# A nanobody against the helical face of a hemerythrin-like protein

A phenylalanine stood out from one helix of the target, a hemerythrin-like domain-containing protein from Aquisalimonas sp. 2447, in a hydrophobic strip bordered by arginines. The starting nanobody lay across this strip. All structures and outcomes here were computed, and every judgment of binding rests on a prediction rather than a measurement.

Target sequence: MADLTDKMRLERCRIIRLLDLQLGSRPGTSEWNDGLNQLERIVERQFAREDDLVLGARCAPNGQGYVRDLYTQVAELRGRVPRLFSEARASNPDMAFMGYLRLSVTLRRWADFLERGI

Starting nanobody: QVQLQESGGGLVQPGGSLRLSCAASGFTGYLIAAGWFRQAPGKEREFVAASNPAYGILNYADSVKGRFTISTDNAKNTVYLQMNSLNSGDTAVYYCAADFLPRGGSYGSNDKLYWGQGTQVTVSS

A model of the two together, with the target as the first chain:
Amino acid sequence: MADLTDKMRLERCRIIRLLDLQLGSRPGTSEWNDGLNQLERIVERQFAREDDLVLGARCAPNGQGYVRDLYTQVAELRGRVPRLFSEARASNPDMAFMGYLRLSVTLRRWADFLERGI
Amino acid sequence: QVQLQESGGGLVQPGGSLRLSCAASGFTGYLIAAGWFRQAPGKEREFVAASNPAYGILNYADSVKGRFTISTDNAKNTVYLQMNSLNSGDTAVYYCAADFLPRGGSYGSNDKLYWGQGTQVTVSS
């Protein structure tokens, strides 16, 4: 079994690949929205799993400071995500694409920040 | 406090070229996305181009593909739109739009799209 940290990294990579695959459909269509609905469920599940990991580290006597600071910065990126999913489902295809672009970059930044600490 | 300032518009003959610039000021942080929109008289604002070159995401409206190129200079916090082979259908006010994630984690307002005041492009035959 991969350890928990490796599993978290692989799932974030999967989310980034799914963002790329989303572009195989046209913004503003039912196909596009179905893809976003599925992606949103995957993202929400991964956020919940990472909350469990971060909560455990916050309780550890010798690991709190770095993980708490990292989680705070990550939480700001994550706080944008629900609204951006809603914007990416806009009926106007140009606004849906702008929402998707903002969502995609936000999730990529979230993944980069957790993987590289930057 | 974030301000976007477009420049480079003007009058051009059909078949000509222009380069628009959009400079961001009053902000430090991460550029999430940048784009160009346009609005012709009596028409709705329409998408032209969008990018984030850090992650290689690009899109163009069908009406401008092959003629327009969006690019960025991250050192100058500037977004460009190179417009070639212009025709009368490109006459519009061009608006820059950008999304920034502020350094230091400002809440609420840090997830909105910022807009410039626009620059006029006129293609006269």

Numbering runs sequentially along each chain, without an antibody scheme. Each candidate was made from, and compared with, the best design so far.

## The arginines and the loops facing them

The first candidate combined Y30F in CDR1, I57T in CDR2 and D111R in CDR3, and was predicted to be severely damaging. No reliable pose emerged. The binder lost the hydroxyl of Y30, which had hydrogen-bonded to target R109, and shortened its contact with target L101. D111R also put a positive charge against target R80 and R83, replacing a salt bridge to R83 with likely repulsion.

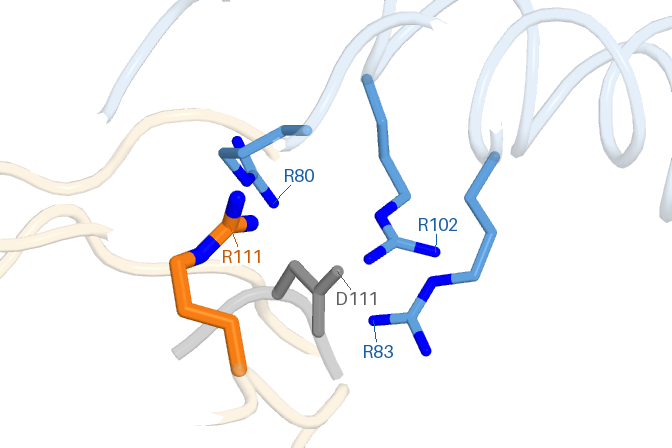
D111R overlaid on the earlier pose near target R80, R83 and R102, with the old side chain gray, the new one orange and target residues blue. The close-ups each come from a single predicted structure, whose polar contacts are dashed; the text follows the consensus of the predictions, so the two can differ.

N52D in CDR2 with D99E in CDR3 was expected to hurt badly, and left the binding mode uncertain. Binder N52 had rested on target V105, while D99 bridged target R80 and R102. Glutamate kept the charge, but its extra carbon may have displaced the carboxylate.

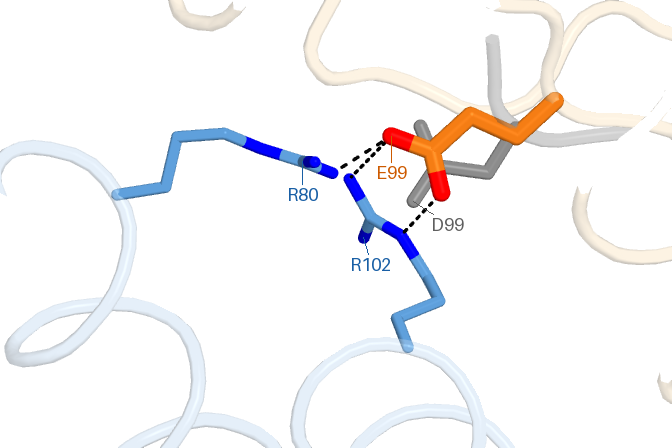
D99E with target R80 and R102.

Two CDR3 edits, L101Q and Y107P, were predicted to be highly damaging. Binder L101 had packed against target L77, whereas Y107 had no consistent partner. Proline restricts the backbone and could have reshaped the loop, though no dependable complex was available to show this.

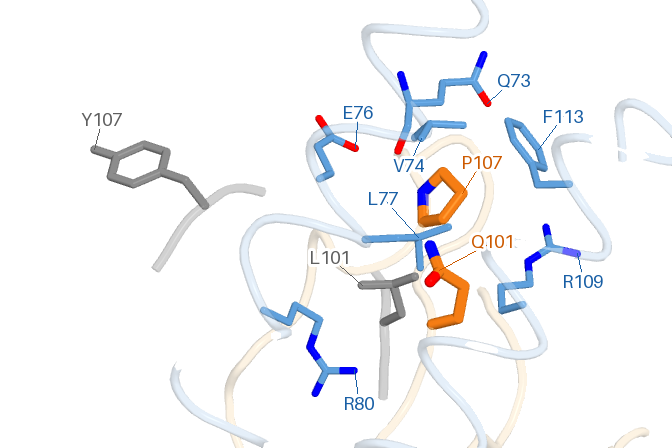
Y107P and L101Q overlaid on the earlier pose near target E76, L77, R80 and R109.

## Around target V105 and the edges of the site

Pairing I32V in CDR1 with Y55L in CDR2 was expected to hurt greatly. Binder I32 had touched target R102 and V105, and Y55 had lain on V105 and R108 while hydrogen-bonding to D112. Both replacements were smaller, and leucine could not make that bond. The model found no convincing placement.

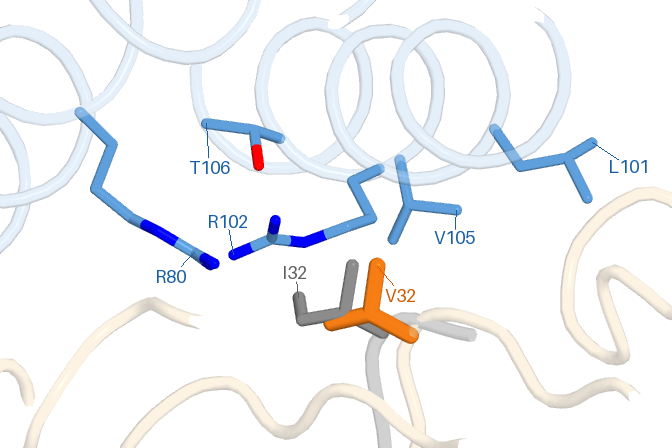
I32V with target R102, V105 and their neighbors.

Y30F, L101Y and D111E together were predicted to do heavy damage, with no trustworthy pose. They removed the hydroxyl near target R109, put a bulky ring where leucine had met target L77, and lengthened the acid facing target R80 and R83. Any of these could have disturbed the fit.

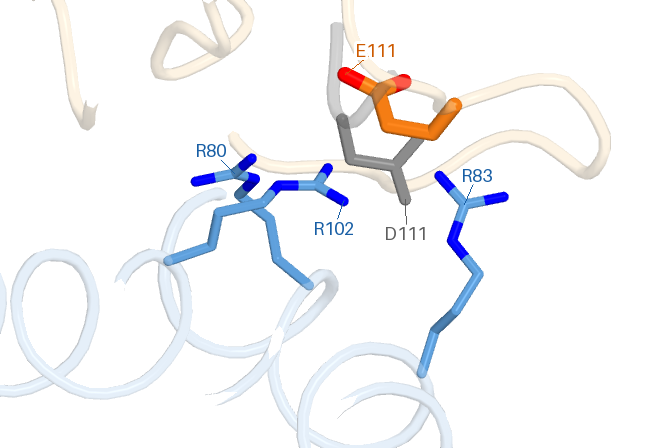
D111E overlaid on the earlier pose near target R80, R83 and R102.

The candidate carrying Y55F and the CDR3 edit G105W was expected to hurt substantially, and its docking was unresolved. Phenylalanine kept the ring but lacked the hydroxyl for target D112. Binder G105 had only grazed target E76, and tryptophan may have crowded the loop or denied it a conformation that needed glycine.

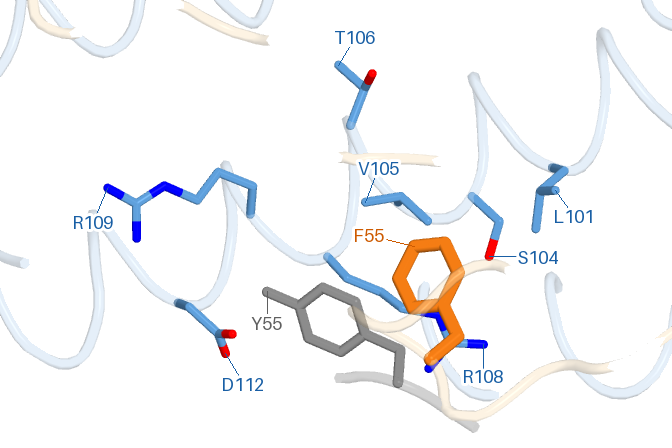
Y55F overlaid on the earlier pose near target V105, R108 and D112.

## The hydrophobic strip and its charged border

Y30Q, A50V and D99Y were predicted to be very damaging as a set. No credible complex formed. Tyrosine could not replace the salt bridges from binder D99 to target R80 and R102. Meanwhile, the ring against target R109 was gone, and CDR2 position 50 had grown where it met target F97.

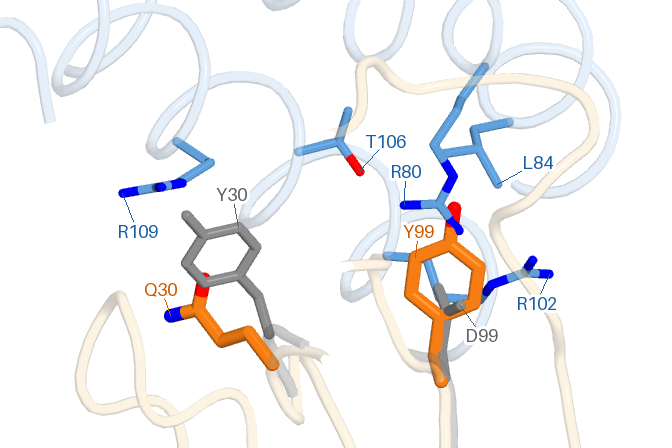
D99Y and Y30Q overlaid on the earlier pose near target R80, R102 and R109.

A50M, Y55N and D99I were likewise expected to hurt severely, giving no settled pose. Methionine added length against target F97, asparagine gave up the ring on target V105 and R108, and isoleucine left target R80 and R102 without their shared acid.

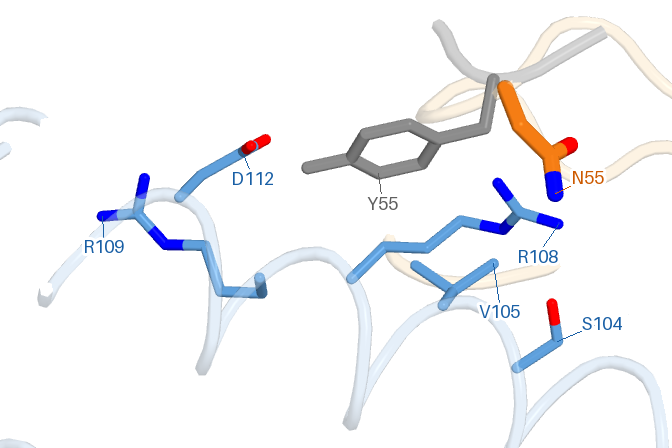
Y55N overlaid on the earlier pose near target V105, R108 and D112.

Combining Y30F with A50I was predicted to be strongly damaging, and the nanobody could not be placed reliably. Binder A50 already reached target F97, so a branched side chain may have held the surfaces apart. Losing the hydrogen bond from Y30 to target R109 was another possible cause.

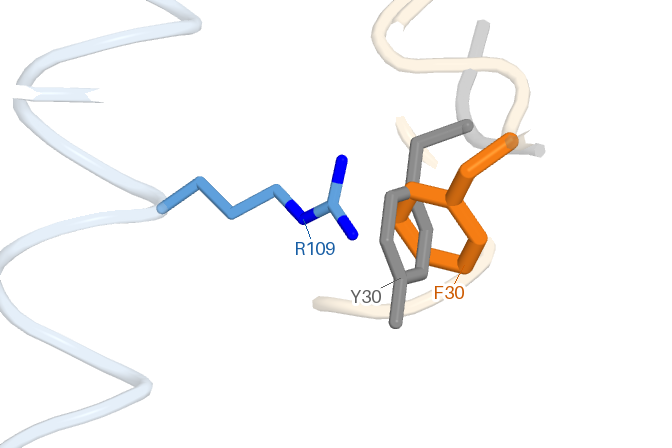
Y30F with target R109.

N52D with L101Q was predicted to be advantageous, and became the best design so far. Binder D52 packed on target L101 as well as V105, while Q101 traded the contact with target L77 for a hydrogen bond to R109. Elsewhere, binder Y55 gained packing on R109 and Y107 on R80, although I32 lost its packing on R102 and D111 its backbone hydrogen bond to that arginine.

Both edits had appeared in unfavorable pairs, which cast suspicion on their earlier partners, D99E and Y107P. Neither could be credited alone.

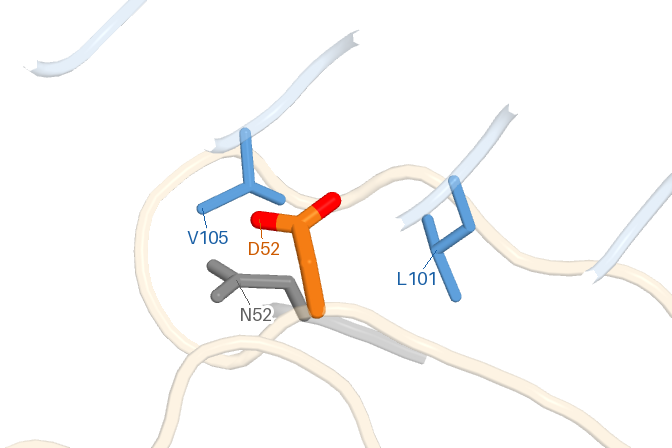
N52D with target L101 and V105.

## The CDR1 and CDR3 margins

On this new background, Y30E, G35Q and I57N were expected to hurt considerably, and no clear pose survived. In CDR1, Y30 now only brushed target R109, as G35 did target M98. Glutamine may have needed more room than glycine left, while asparagine made the contact with target L101 polar.

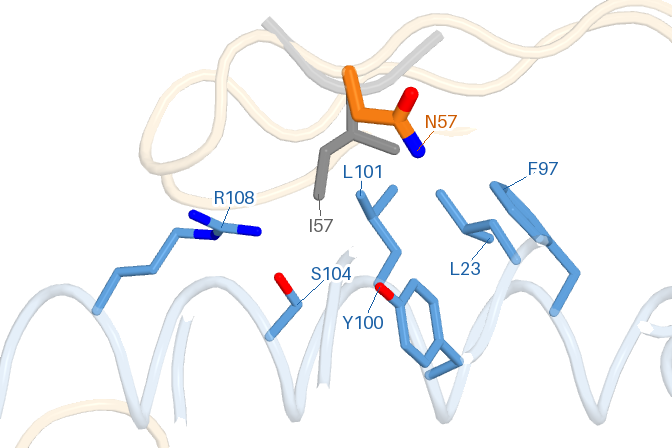
I57N overlaid on the earlier pose near target F97, Y100 and L101.

The CDR3 edits S106D, Y107F and D111E were predicted to be deeply damaging. The arrangement of the complex became uncertain. Binder S106 had been close to target E76, so aspartate risked repulsion. Y107 had packed on target R80 and made a backbone hydrogen bond to E76, both possible in principle for phenylalanine. Lengthening D111 may have strained its salt bridge to R80.

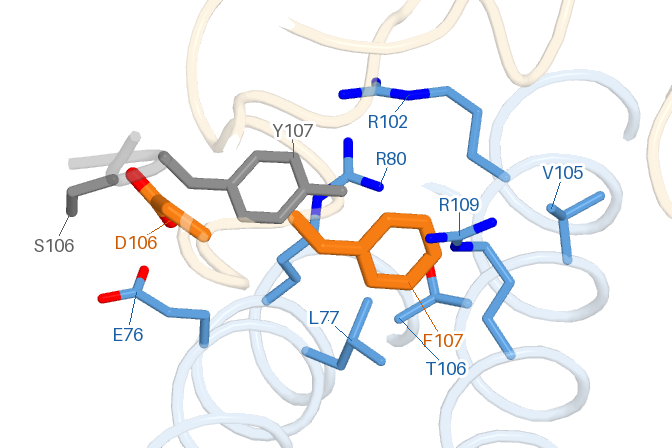
Y107F and S106D overlaid on the earlier pose near target E76, L77 and R80.

## CDR2 along the helix

A50P with Y55H was expected to hurt markedly, and yielded no dependable pose. Proline could have distorted the binder strand facing target F97. Histidine offered less surface and reach than Y55, which by now lay across target V105, R108, R109 and D112 and hydrogen-bonded to the last.

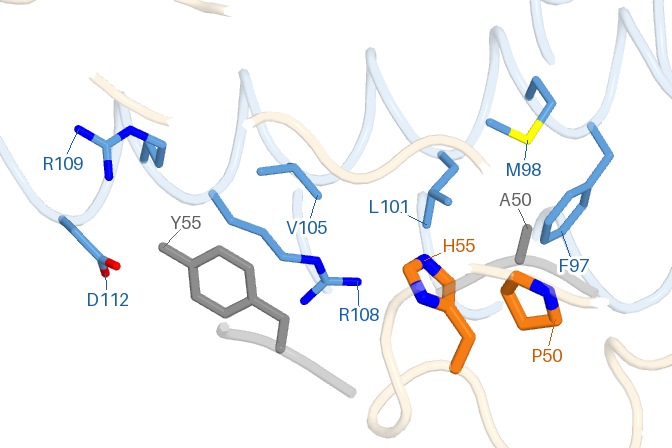
Y55H and A50P overlaid on the earlier pose near target F97, V105, R108 and D112.

For S51K and D52E, the predicted damage was large, although a pose remained. Binder K51, like the serine, hardly met target L101. E52 kept V105 but lost L101, and binder Y55 came off V105 and R109, while Y107 gained target L77. The longer side chains may have pushed CDR2 out of its close fit.

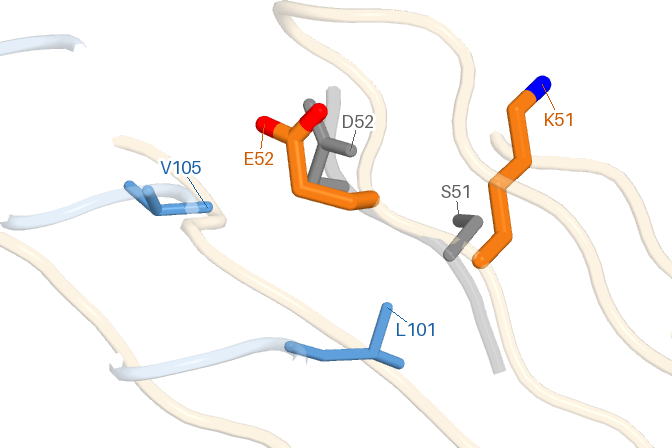
D52E and S51K with target L101 and V105.

## Where CDR2 and CDR3 met the target

A54E in CDR2, with D99E and Y107P, was predicted to be severely damaging, leaving no reliable complex. Binder A54 had lacked a stable contact. The other edits altered the acid between target R80 and R102 and removed the ring on R80, strengthening the earlier suspicion without separating their effects.

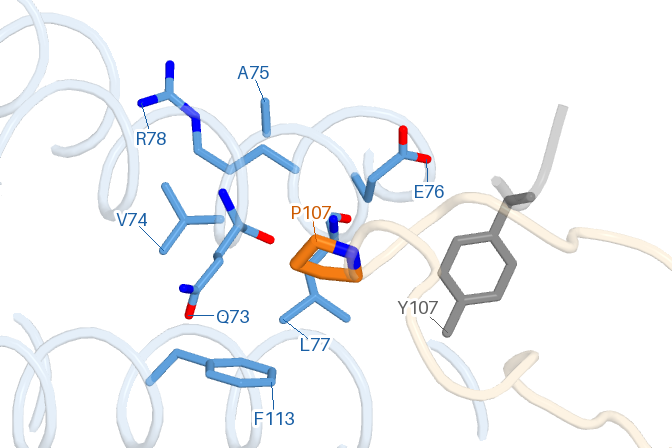
Y107P overlaid on the earlier pose near target Q73, E76 and L77.

L31I, A54E and Q101D were expected to help, and were carried forward. Binder E54, where alanine had made no steady contact, formed a salt bridge with target R109 despite sitting near the like charge of target D112. Binder D101 replaced glutamine's hydrogen bond with packing and a salt bridge to the same arginine. CDR1 position 31 had no lasting contact before or after. The added charge pairing was a plausible explanation, though no edit was isolated.

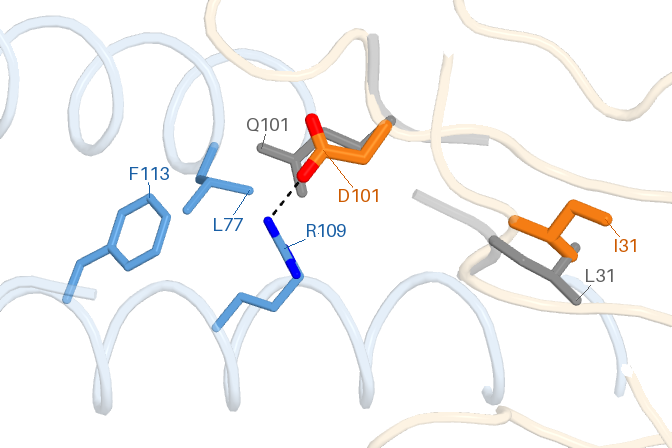
Q101D and L31I with target L77, R109 and F113.

I57K, N59D and L113Y were predicted to be highly damaging, with no convincing pose. The CDR2 edits put charges where the binder had packed on target L101 and F97. In CDR3, tyrosine may have been too bulky for the place L113 occupied against target M98 and R102.

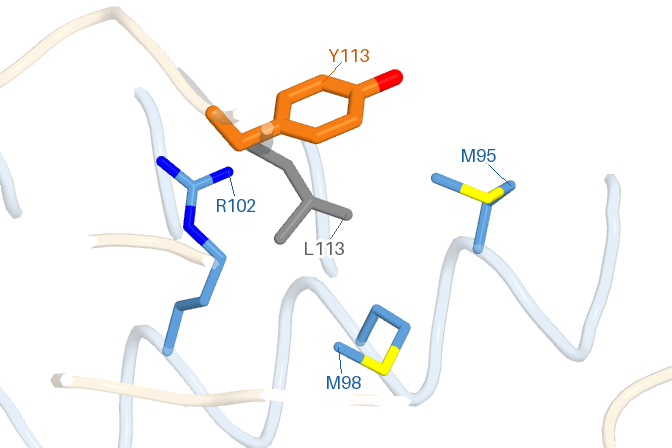
L113Y overlaid on the earlier pose near target M95, M98 and R102.

## What the target wants

The best design overall carried L31I, N52D, A54E and L101D, the last by way of glutamine. Its predicted binding was far better than that of the start, with moderate confidence in the modelled interface.

Final nanobody: QVQLQESGGGLVQPGGSLRLSCAASGFTGYIIAAGWFRQAPGKEREFVAASDPEYGILNYADSVKGRFTISTDNAKNTVYLQMNSLNSGDTAVYYCAADFDPRGGSYGSNDKLYWGQGTQVTVSS

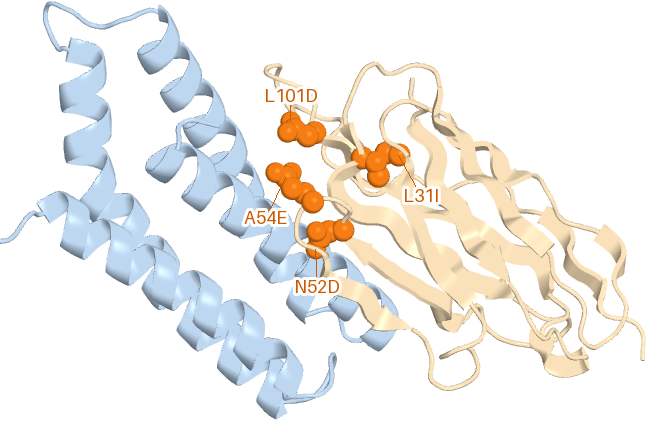
The final complex, with the target pale blue, the binder pale orange and side chains that differ from the start as orange spheres.

The predictions favored acids facing the target's arginines: binder E54 and D101 at R109, D99 at R80 and R102, and D111 at R80, R83 and R102. They also favored close, mostly nonpolar cover of the hydrophobic strip, with binder A50 and N59 on F97, F37 and L113 on M98, A33 and I57 on L101, and I32 on V105. The short D52 fitted against target L101 and V105. Binder Y55 supplied a ring along R108 and R109 and a hydrogen bond to D112, while S106 and Y107 held target E76.

Because edits always came in groups, the cautions are inferences. The predictions argued against enlarging binder position 50, lengthening the aspartates at 52, 99 and 111, or removing the negative charge at 99 or 111. They also disfavored replacing Y55, making position 57 polar, and putting proline at 50 or 107.